The target is a DUF4235 domain-containing protein from Proteus, possibly just one domain of it.

Target sequence: MSLCRWVAQASGALVVLASAYCAQKAVDEALQQRPELSDDSRQTARLGAAFTCAVIVGSVVDKSIQALFKP

Starting nanobody, numbered sequentially along the chain: QVQLVESGGGLAKPGGSLRLSCVATGTFFIALLMGWYRQAPGKDRELVAEIAINGGTNYADSVKGRFTISRDDAKNAVYLQMSDLKSEDTAVYYCNILTFSVYGGPPPVRLYWGQGTRVTVSS

The two are predicted to dock like this:
Amino acid sequence: MSLCRWVAQASGALVVLASAYCAQKAVDEALQQRPELSDDSRQTARLGAAFTCAVIVGSVVDKSIQALFKP
Amino acid sequence: QVQLVESGGGLAKPGGSLRLSCVATGTFFIALLMGWYRQAPGKDRELVAEIAINGGTNYADSVKGRFTISRDDAKNAVYLQMSDLKSEDTAVYYCNILTFSVYGGPPPVRLYWGQGTRVTVSS
């Protein structure tokens, strides 16, 4: 594995994590106006958003790395 | 965007039953959280029941054992089965859905409210 490919993969992992964190914050922002919310339901929504976002962004990152290092 | 359409409200006698329905239409989304709220005249809107993406449910103490929330992800629908209705249940009921979607642009998480359906329980 080349150094350039390793750096690309490490950078992509950071983008996925940052994107998942932002999705959780988006849940918090959207829920500011909801009158009542159990802590369990809020956390489940945050984790659902983070997981969904990570799958989508991770797929895009993987395809981008493949395109950059394609024979 | 997403539009929520509520139905199933109306008049009931004490001890009776009603089933509320809420169907979401519009762009693709994943429903992170679905729920029902109610607002009696002169009072604040309160949570009645909610159901999370993992199927976990939460109910207000006043309706536990009488109301059941469910969801149908194939139809993008949430339901509230109300049984053993009491005059205290009289209110306008609103459905509420927290959505995740990449197809609507920023922000990817949005909260939608229905128009409300009136439930009246009279003795």

All structures and binding outcomes here come from computational prediction, not from measurement.

The first step is L98R + F100R, in the binder's CDR3. Leu98 rests against target Leu31, and Phe100 against target Ala49, Thr52 and Cys53. Predicted binding is much weaker, and no reliable pose emerges. Charged arginines probably suit these largely nonpolar surfaces poorly, so the starting design remains the current lead.

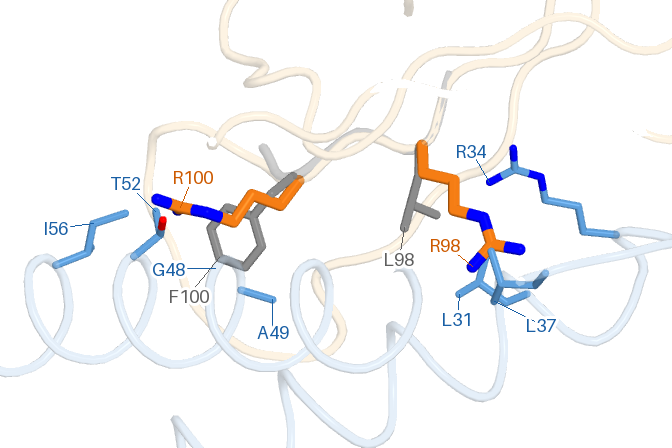
L98R + F100R laid onto the earlier pose, with old side chains in gray, new ones in orange and target residues, including Leu31, Ala49 and Thr52, in blue. Only one of the repeated predictions is pictured each time, with dashes for its possible hydrogen bonds; the text goes by what most predictions agree on, which may be fewer bonds.

N58K + F100P replaces Phe100 again, along with a CDR2 asparagine that grazes target Ser38 and Ser41. The modelled interaction gets weaker, and the binder's placement is uncertain. Proline removes the aromatic ring and constrains the backbone, which may be costly, though the lysine could contribute too.

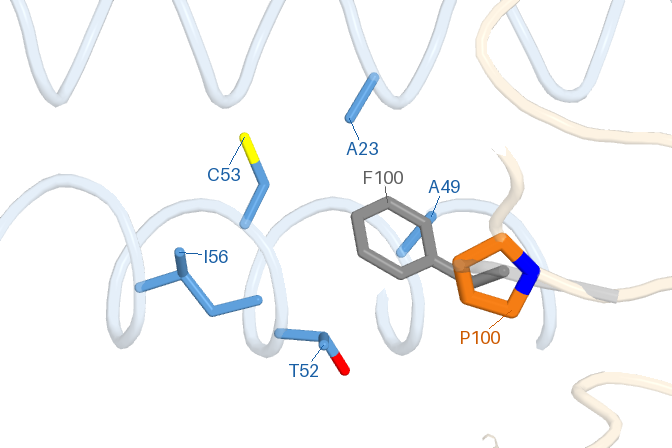
F100P laid onto the earlier pose, near target Ala49, Thr52 and Cys53.

I53S + N54G shrinks neighboring CDR2 residues: Ile53 brushes target Thr44, while Asn54 sits against it. The pair is predicted to weaken binding. With no dependable pose, we can only guess that the loop loses surface contact or becomes too flexible.

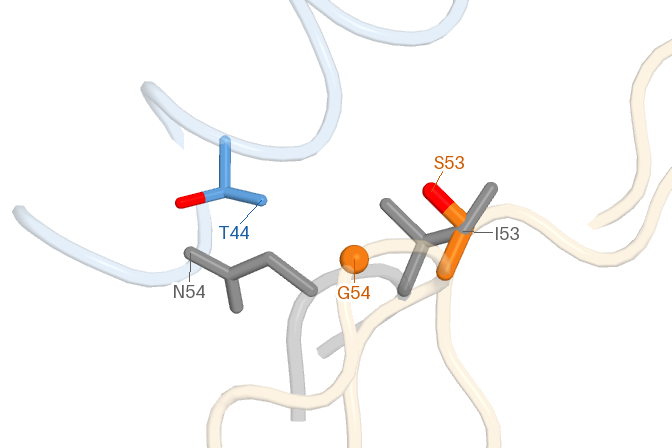
I53S + N54G beside target Thr44.

Next comes E50W + L111M. Binder Glu50 forms a salt bridge with target Arg34 and a hydrogen bond to target Ser41, while Leu111 in CDR3 only skims target Ala30 and Arg34. Predicted affinity is about unchanged. Trp50 meets target Leu37, Met111 lies against Arg34, and binder Tyr37 gains a hydrogen bond to target Glu36. New contacts may offset the lost ones, but the edits are not kept.

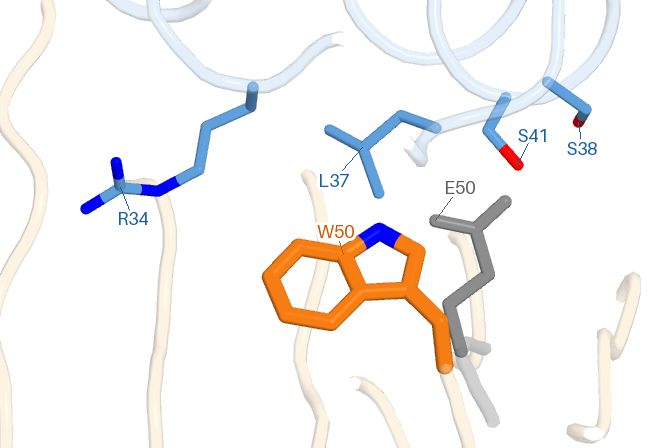
E50W among target Arg34, Leu37, Ser38 and Ser41.

L33W changes a CDR1 leucine that touches target Arg34. Predicted affinity decreases sharply, and the complex has no trustworthy arrangement. A plausible reading is that tryptophan is too bulky here.

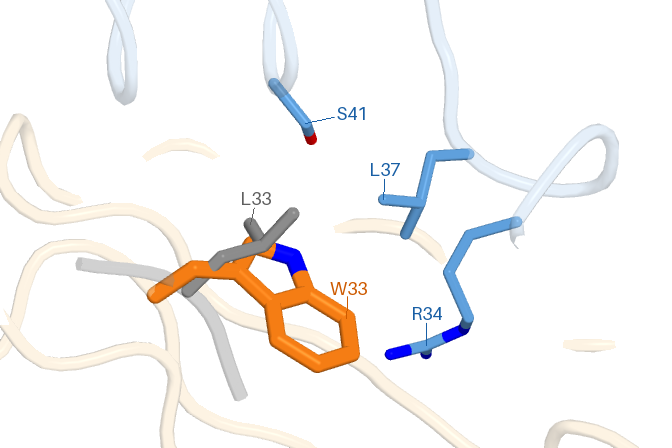
L33W near target Arg34, Leu37 and Ser41.

L111W puts the same large residue where leucine makes only glancing contact with target Ala30 and Arg34. Predicted binding is stronger. Trp111 lies against target Ala30, Arg34 and Leu37 and hydrogen-bonds to the Ala30 backbone, so its broad ring and NH donor both seem useful. Binder Glu50 trades its Arg34 salt bridge for a hydrogen bond to the target's Ser38 backbone, and binder Tyr37 shifts from Arg34 to Glu36. This variant becomes the current lead.

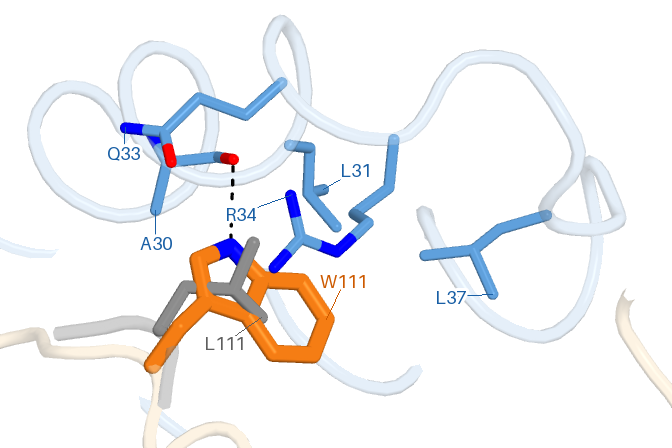
L111W with target Ala30, Arg34 and Leu37.

V109T + W111Y alters that tryptophan and a CDR3 valine resting on target Ala26 and Val27. The modelled interaction gets far weaker. Thr109 keeps those neighbors and adds a hydrogen bond to the Ala26 backbone, but Tyr111 loses both target Leu37 and the bond to Ala30. That loss may be the cause, although a polar threonine beside nonpolar residues could also hurt.

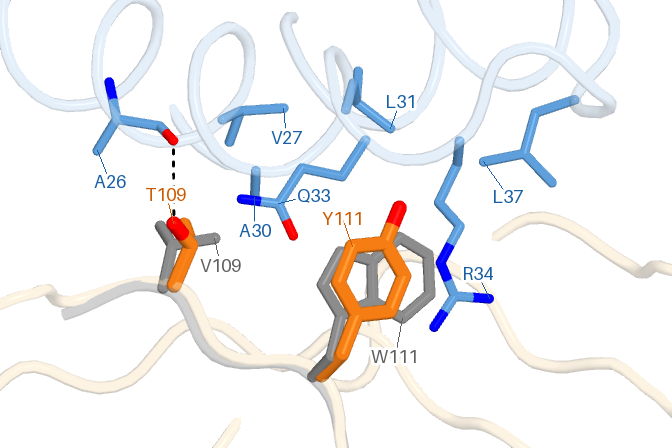
V109T + W111Y along target Ala26, Val27, Ala30, Arg34 and Leu37.

In the step L33I + A52N, binder Leu33 starts out against target Leu37 and Ser41, and Ala52 in CDR2 against target Thr44. Predicted affinity increases. Ile33 contacts target Ser41 and Ala45, while Asn52 touches Ser41 and Thr44 and hydrogen-bonds to target Asp40. A better fit to the helix, the added polar bond or both could be responsible. Both edits join the current lead.

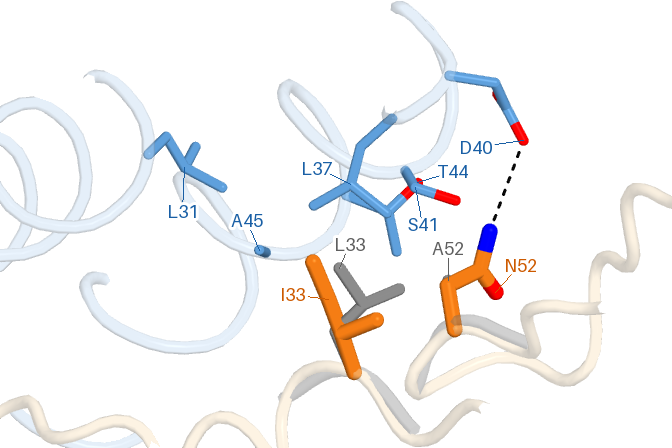
L33I + A52N near target Asp40, Ser41, Thr44 and Ala45.

I33T swaps the isoleucine touching target Ser41 and Ala45 for a smaller, polar residue. This is predicted to weaken binding. Thr33 hardly reaches either partner, and binder Leu32 also loses Ala45. The position appears to need enough nonpolar bulk to span the gap.

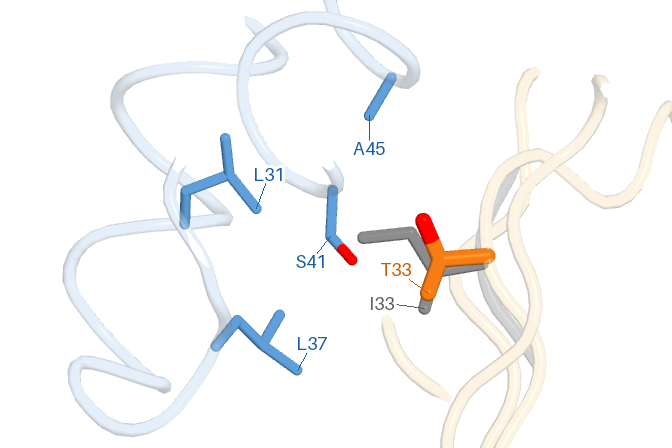
I33T facing target Ser41 and Ala45.

L32N + V109I edits the CDR1 leucine lying over target Ala45, Gly48 and Ala49, plus the valine at target Ala26 and Val27. Predicted binding is far weaker. Asn32 hydrogen-bonds to the Ala45 backbone but gives up Gly48 and Ala49, Ile109 keeps the valine's partners, and binder Phe100 loses target Cys53. The hydrogen bond may be poor compensation for lost nonpolar contact, though the larger isoleucine cannot be ruled out.

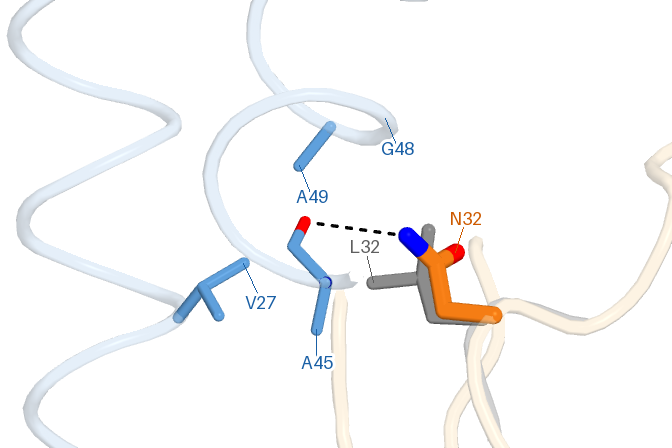
L32N by target Ala45, Gly48 and Ala49.

F100Y + V102L stays within CDR3, where Phe100 now covers target Ala23, Ala49, Thr52 and Cys53, and Val102 lightly touches target Ile56. The modelled interaction holds about steady. Tyr100 keeps the same partners and Leu102 engages Ile56 more fully, suggesting that either aromatic ring can serve. The current lead stays as it is.

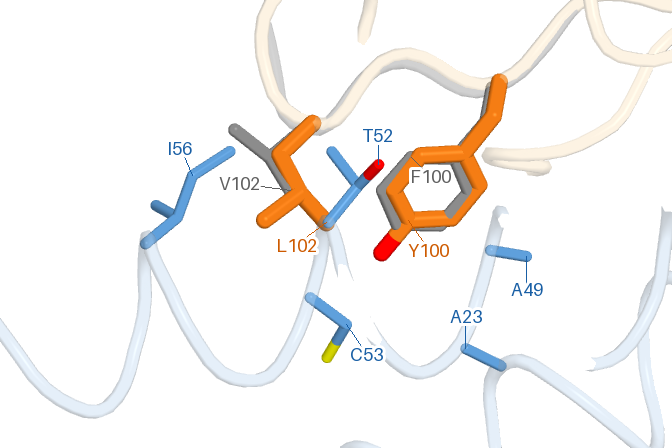
F100Y + V102L with target Ala23, Ala49, Thr52, Cys53 and Ile56.

N54R places a positive charge where the binder's asparagine meets target Thr44. Predicted affinity shows little change. Arg54 retains Thr44 and forms a salt bridge with target Asp40, but the cost of desolvating and ordering a long side chain may cancel the benefit. The edit is not carried forward.

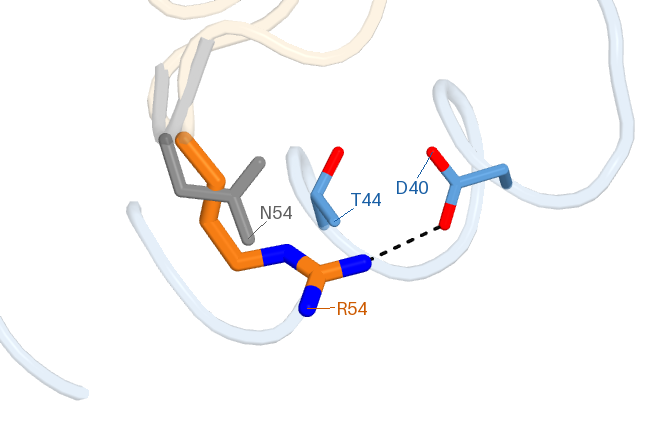
N54R beside target Asp40 and Thr44.

L32F + I53P replaces the leucine over target Ala45, Gly48 and Ala49 and the isoleucine at the edge of target Thr44. Predicted affinity decreases greatly. Phe32 keeps Gly48 and Ala49 but loses Ala45, while Pro53 settles against Thr44. The ring may fit this patch badly, or proline may strain CDR2.

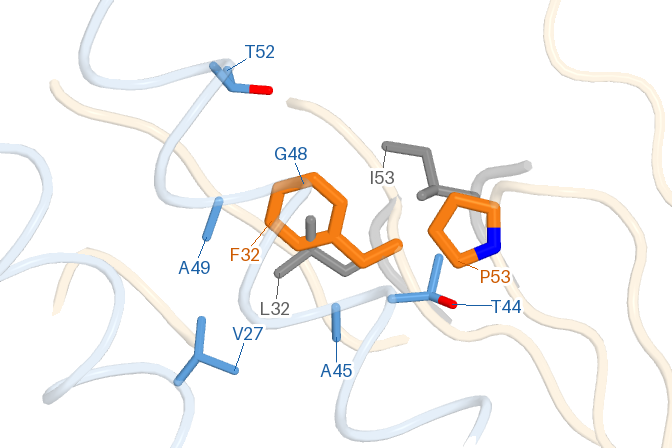
L32F + I53P near target Thr44, Ala45, Gly48 and Ala49.

With V109L + W111F, the binder exchanges the valine beside target Ala26 and Val27 and the tryptophan that touches target Arg34 and Leu37 and bonds to Ala30. Predicted binding is much weaker. Both replacements keep those neighbors, but phenylalanine cannot donate the backbone hydrogen bond. As with tyrosine, that bond's loss is a suspect, though again position 109 changes too.

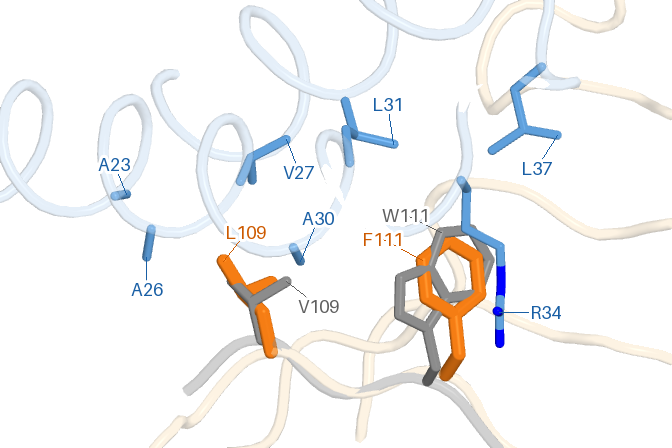
V109L + W111F along target Ala26, Val27, Ala30, Arg34 and Leu37.

N52H changes the binder asparagine that hydrogen-bonds to target Asp40 and touches Ser41 and Thr44. The modelled interaction gets markedly weaker. His52 bonds to Ser41 instead, binder Ile33 loses Ser41, and framework residues Tyr37 and Leu47 lose close packing with target Glu36. The larger ring seems to disturb the fit beyond its own site.

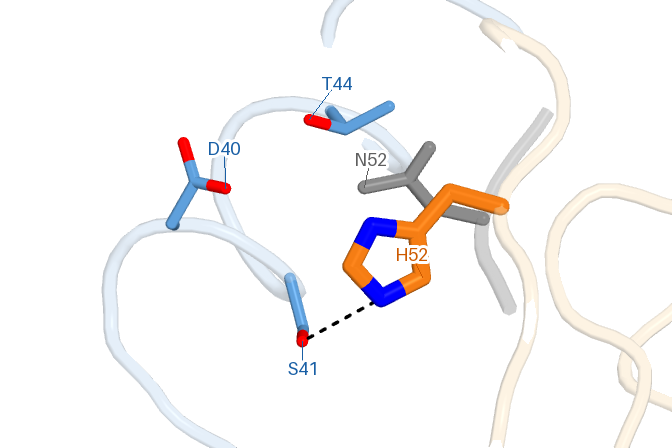
N52H with target Asp40, Ser41 and Thr44.

F100Y + V109D revisits the phenylalanine over target Ala23, Ala49, Thr52 and Cys53 and the valine at target Ala26 and Val27. Predicted affinity decreases. Tyr100 preserves its contacts, while Asp109 finds no stable partner. Because tyrosine appeared tolerated earlier, a charge facing a nonpolar patch is the likelier problem.

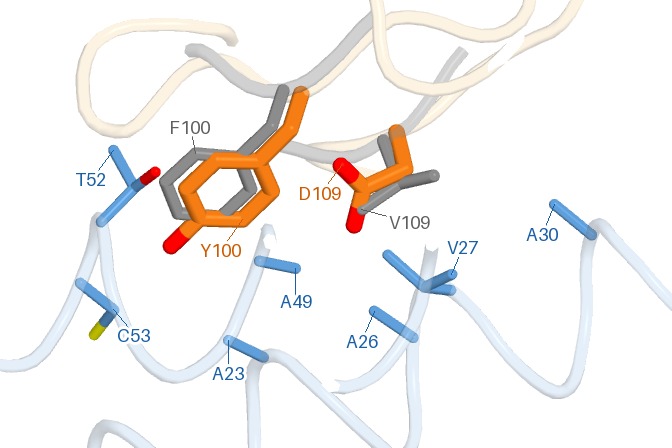
F100Y + V109D near target Ala26, Val27, Ala49, Thr52 and Cys53.

P108R + V109A changes a CDR3 proline that grazes target Ala26 and the adjacent valine on target Ala26 and Val27. The pair is predicted to strengthen binding and enters the current lead. Arg108 still makes only slight contact, and Ala109 keeps just Val27. However, binder Pro107 now reaches target Cys22 and Ala23 and binder Ile30 meets target Thr52, while Leu32 loses Gly48. A smaller side chain or a freer backbone may let the loop settle differently, and neither edit can take sole credit.

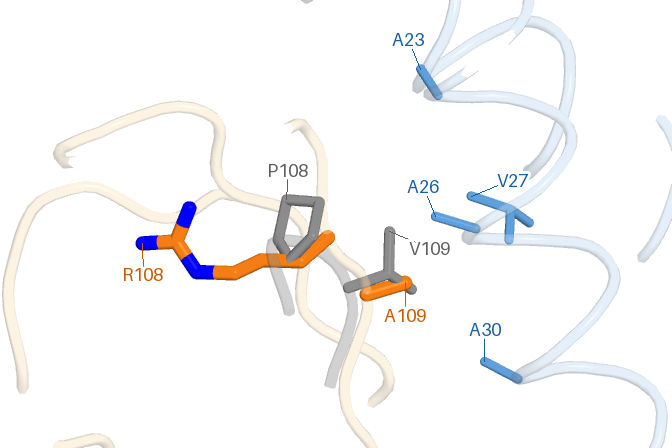
P108R + V109A beside target Ala23, Ala26 and Val27.

That design is the best overall, carrying L33I + A52N + P108R + V109A + L111W. Its modelled interface is confident, and its predicted binding is far stronger than that of the starting nanobody.

Final sequence: QVQLVESGGGLAKPGGSLRLSCVATGTFFIALIMGWYRQAPGKDRELVAEININGGTNYADSVKGRFTISRDDAKNAVYLQMSDLKSEDTAVYYCNILTFSVYGGPPRARWYWGQGTRVTVSS

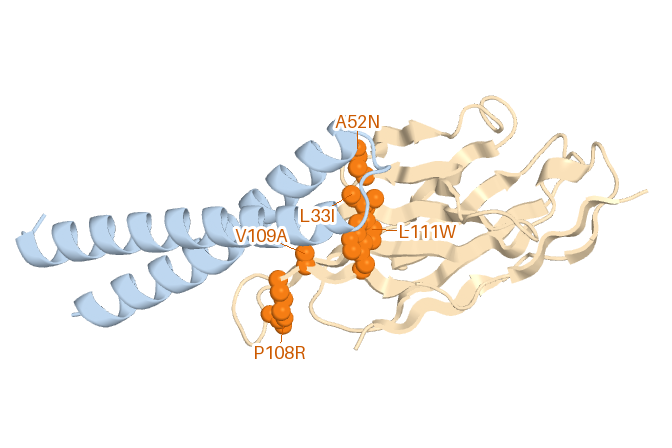
The whole final complex, with the target in pale blue, the binder in pale orange and side chains that differ from the start as orange spheres.

For this target, the predictions favor close nonpolar contact along the helices, supported by well-placed hydrogen bonds. The clearest gain is tryptophan at binder position 111, covering target Ala30, Gln33, Arg34 and Leu37 and bonding to the Ala30 backbone. Position 100 suits an aromatic ring over target Ala23, Ala49, Thr52 and Cys53. Medium-sized aliphatic residues, Leu32 and Ile33, suit the stretch from target Ser41 to Ala49, and a small nonpolar residue works at 109, with alanine tested only alongside Arg108. On the polar side, binder Asn52 bonds to target Asp40, while binder Glu50, Tyr37 and Asn96 engage target Ser38 and Ser41, Glu36, and Arg34, respectively.

The predictions disfavor tryptophan or threonine at binder position 33 and histidine at 52. Paired edits also argue, less directly, against charges at 98, 100 or 109, proline at 53 or 100, and replacing Leu32 or Trp111. An extra salt bridge or hydrogen bond does not by itself ensure stronger predicted binding, especially when nearby nonpolar contact is lost.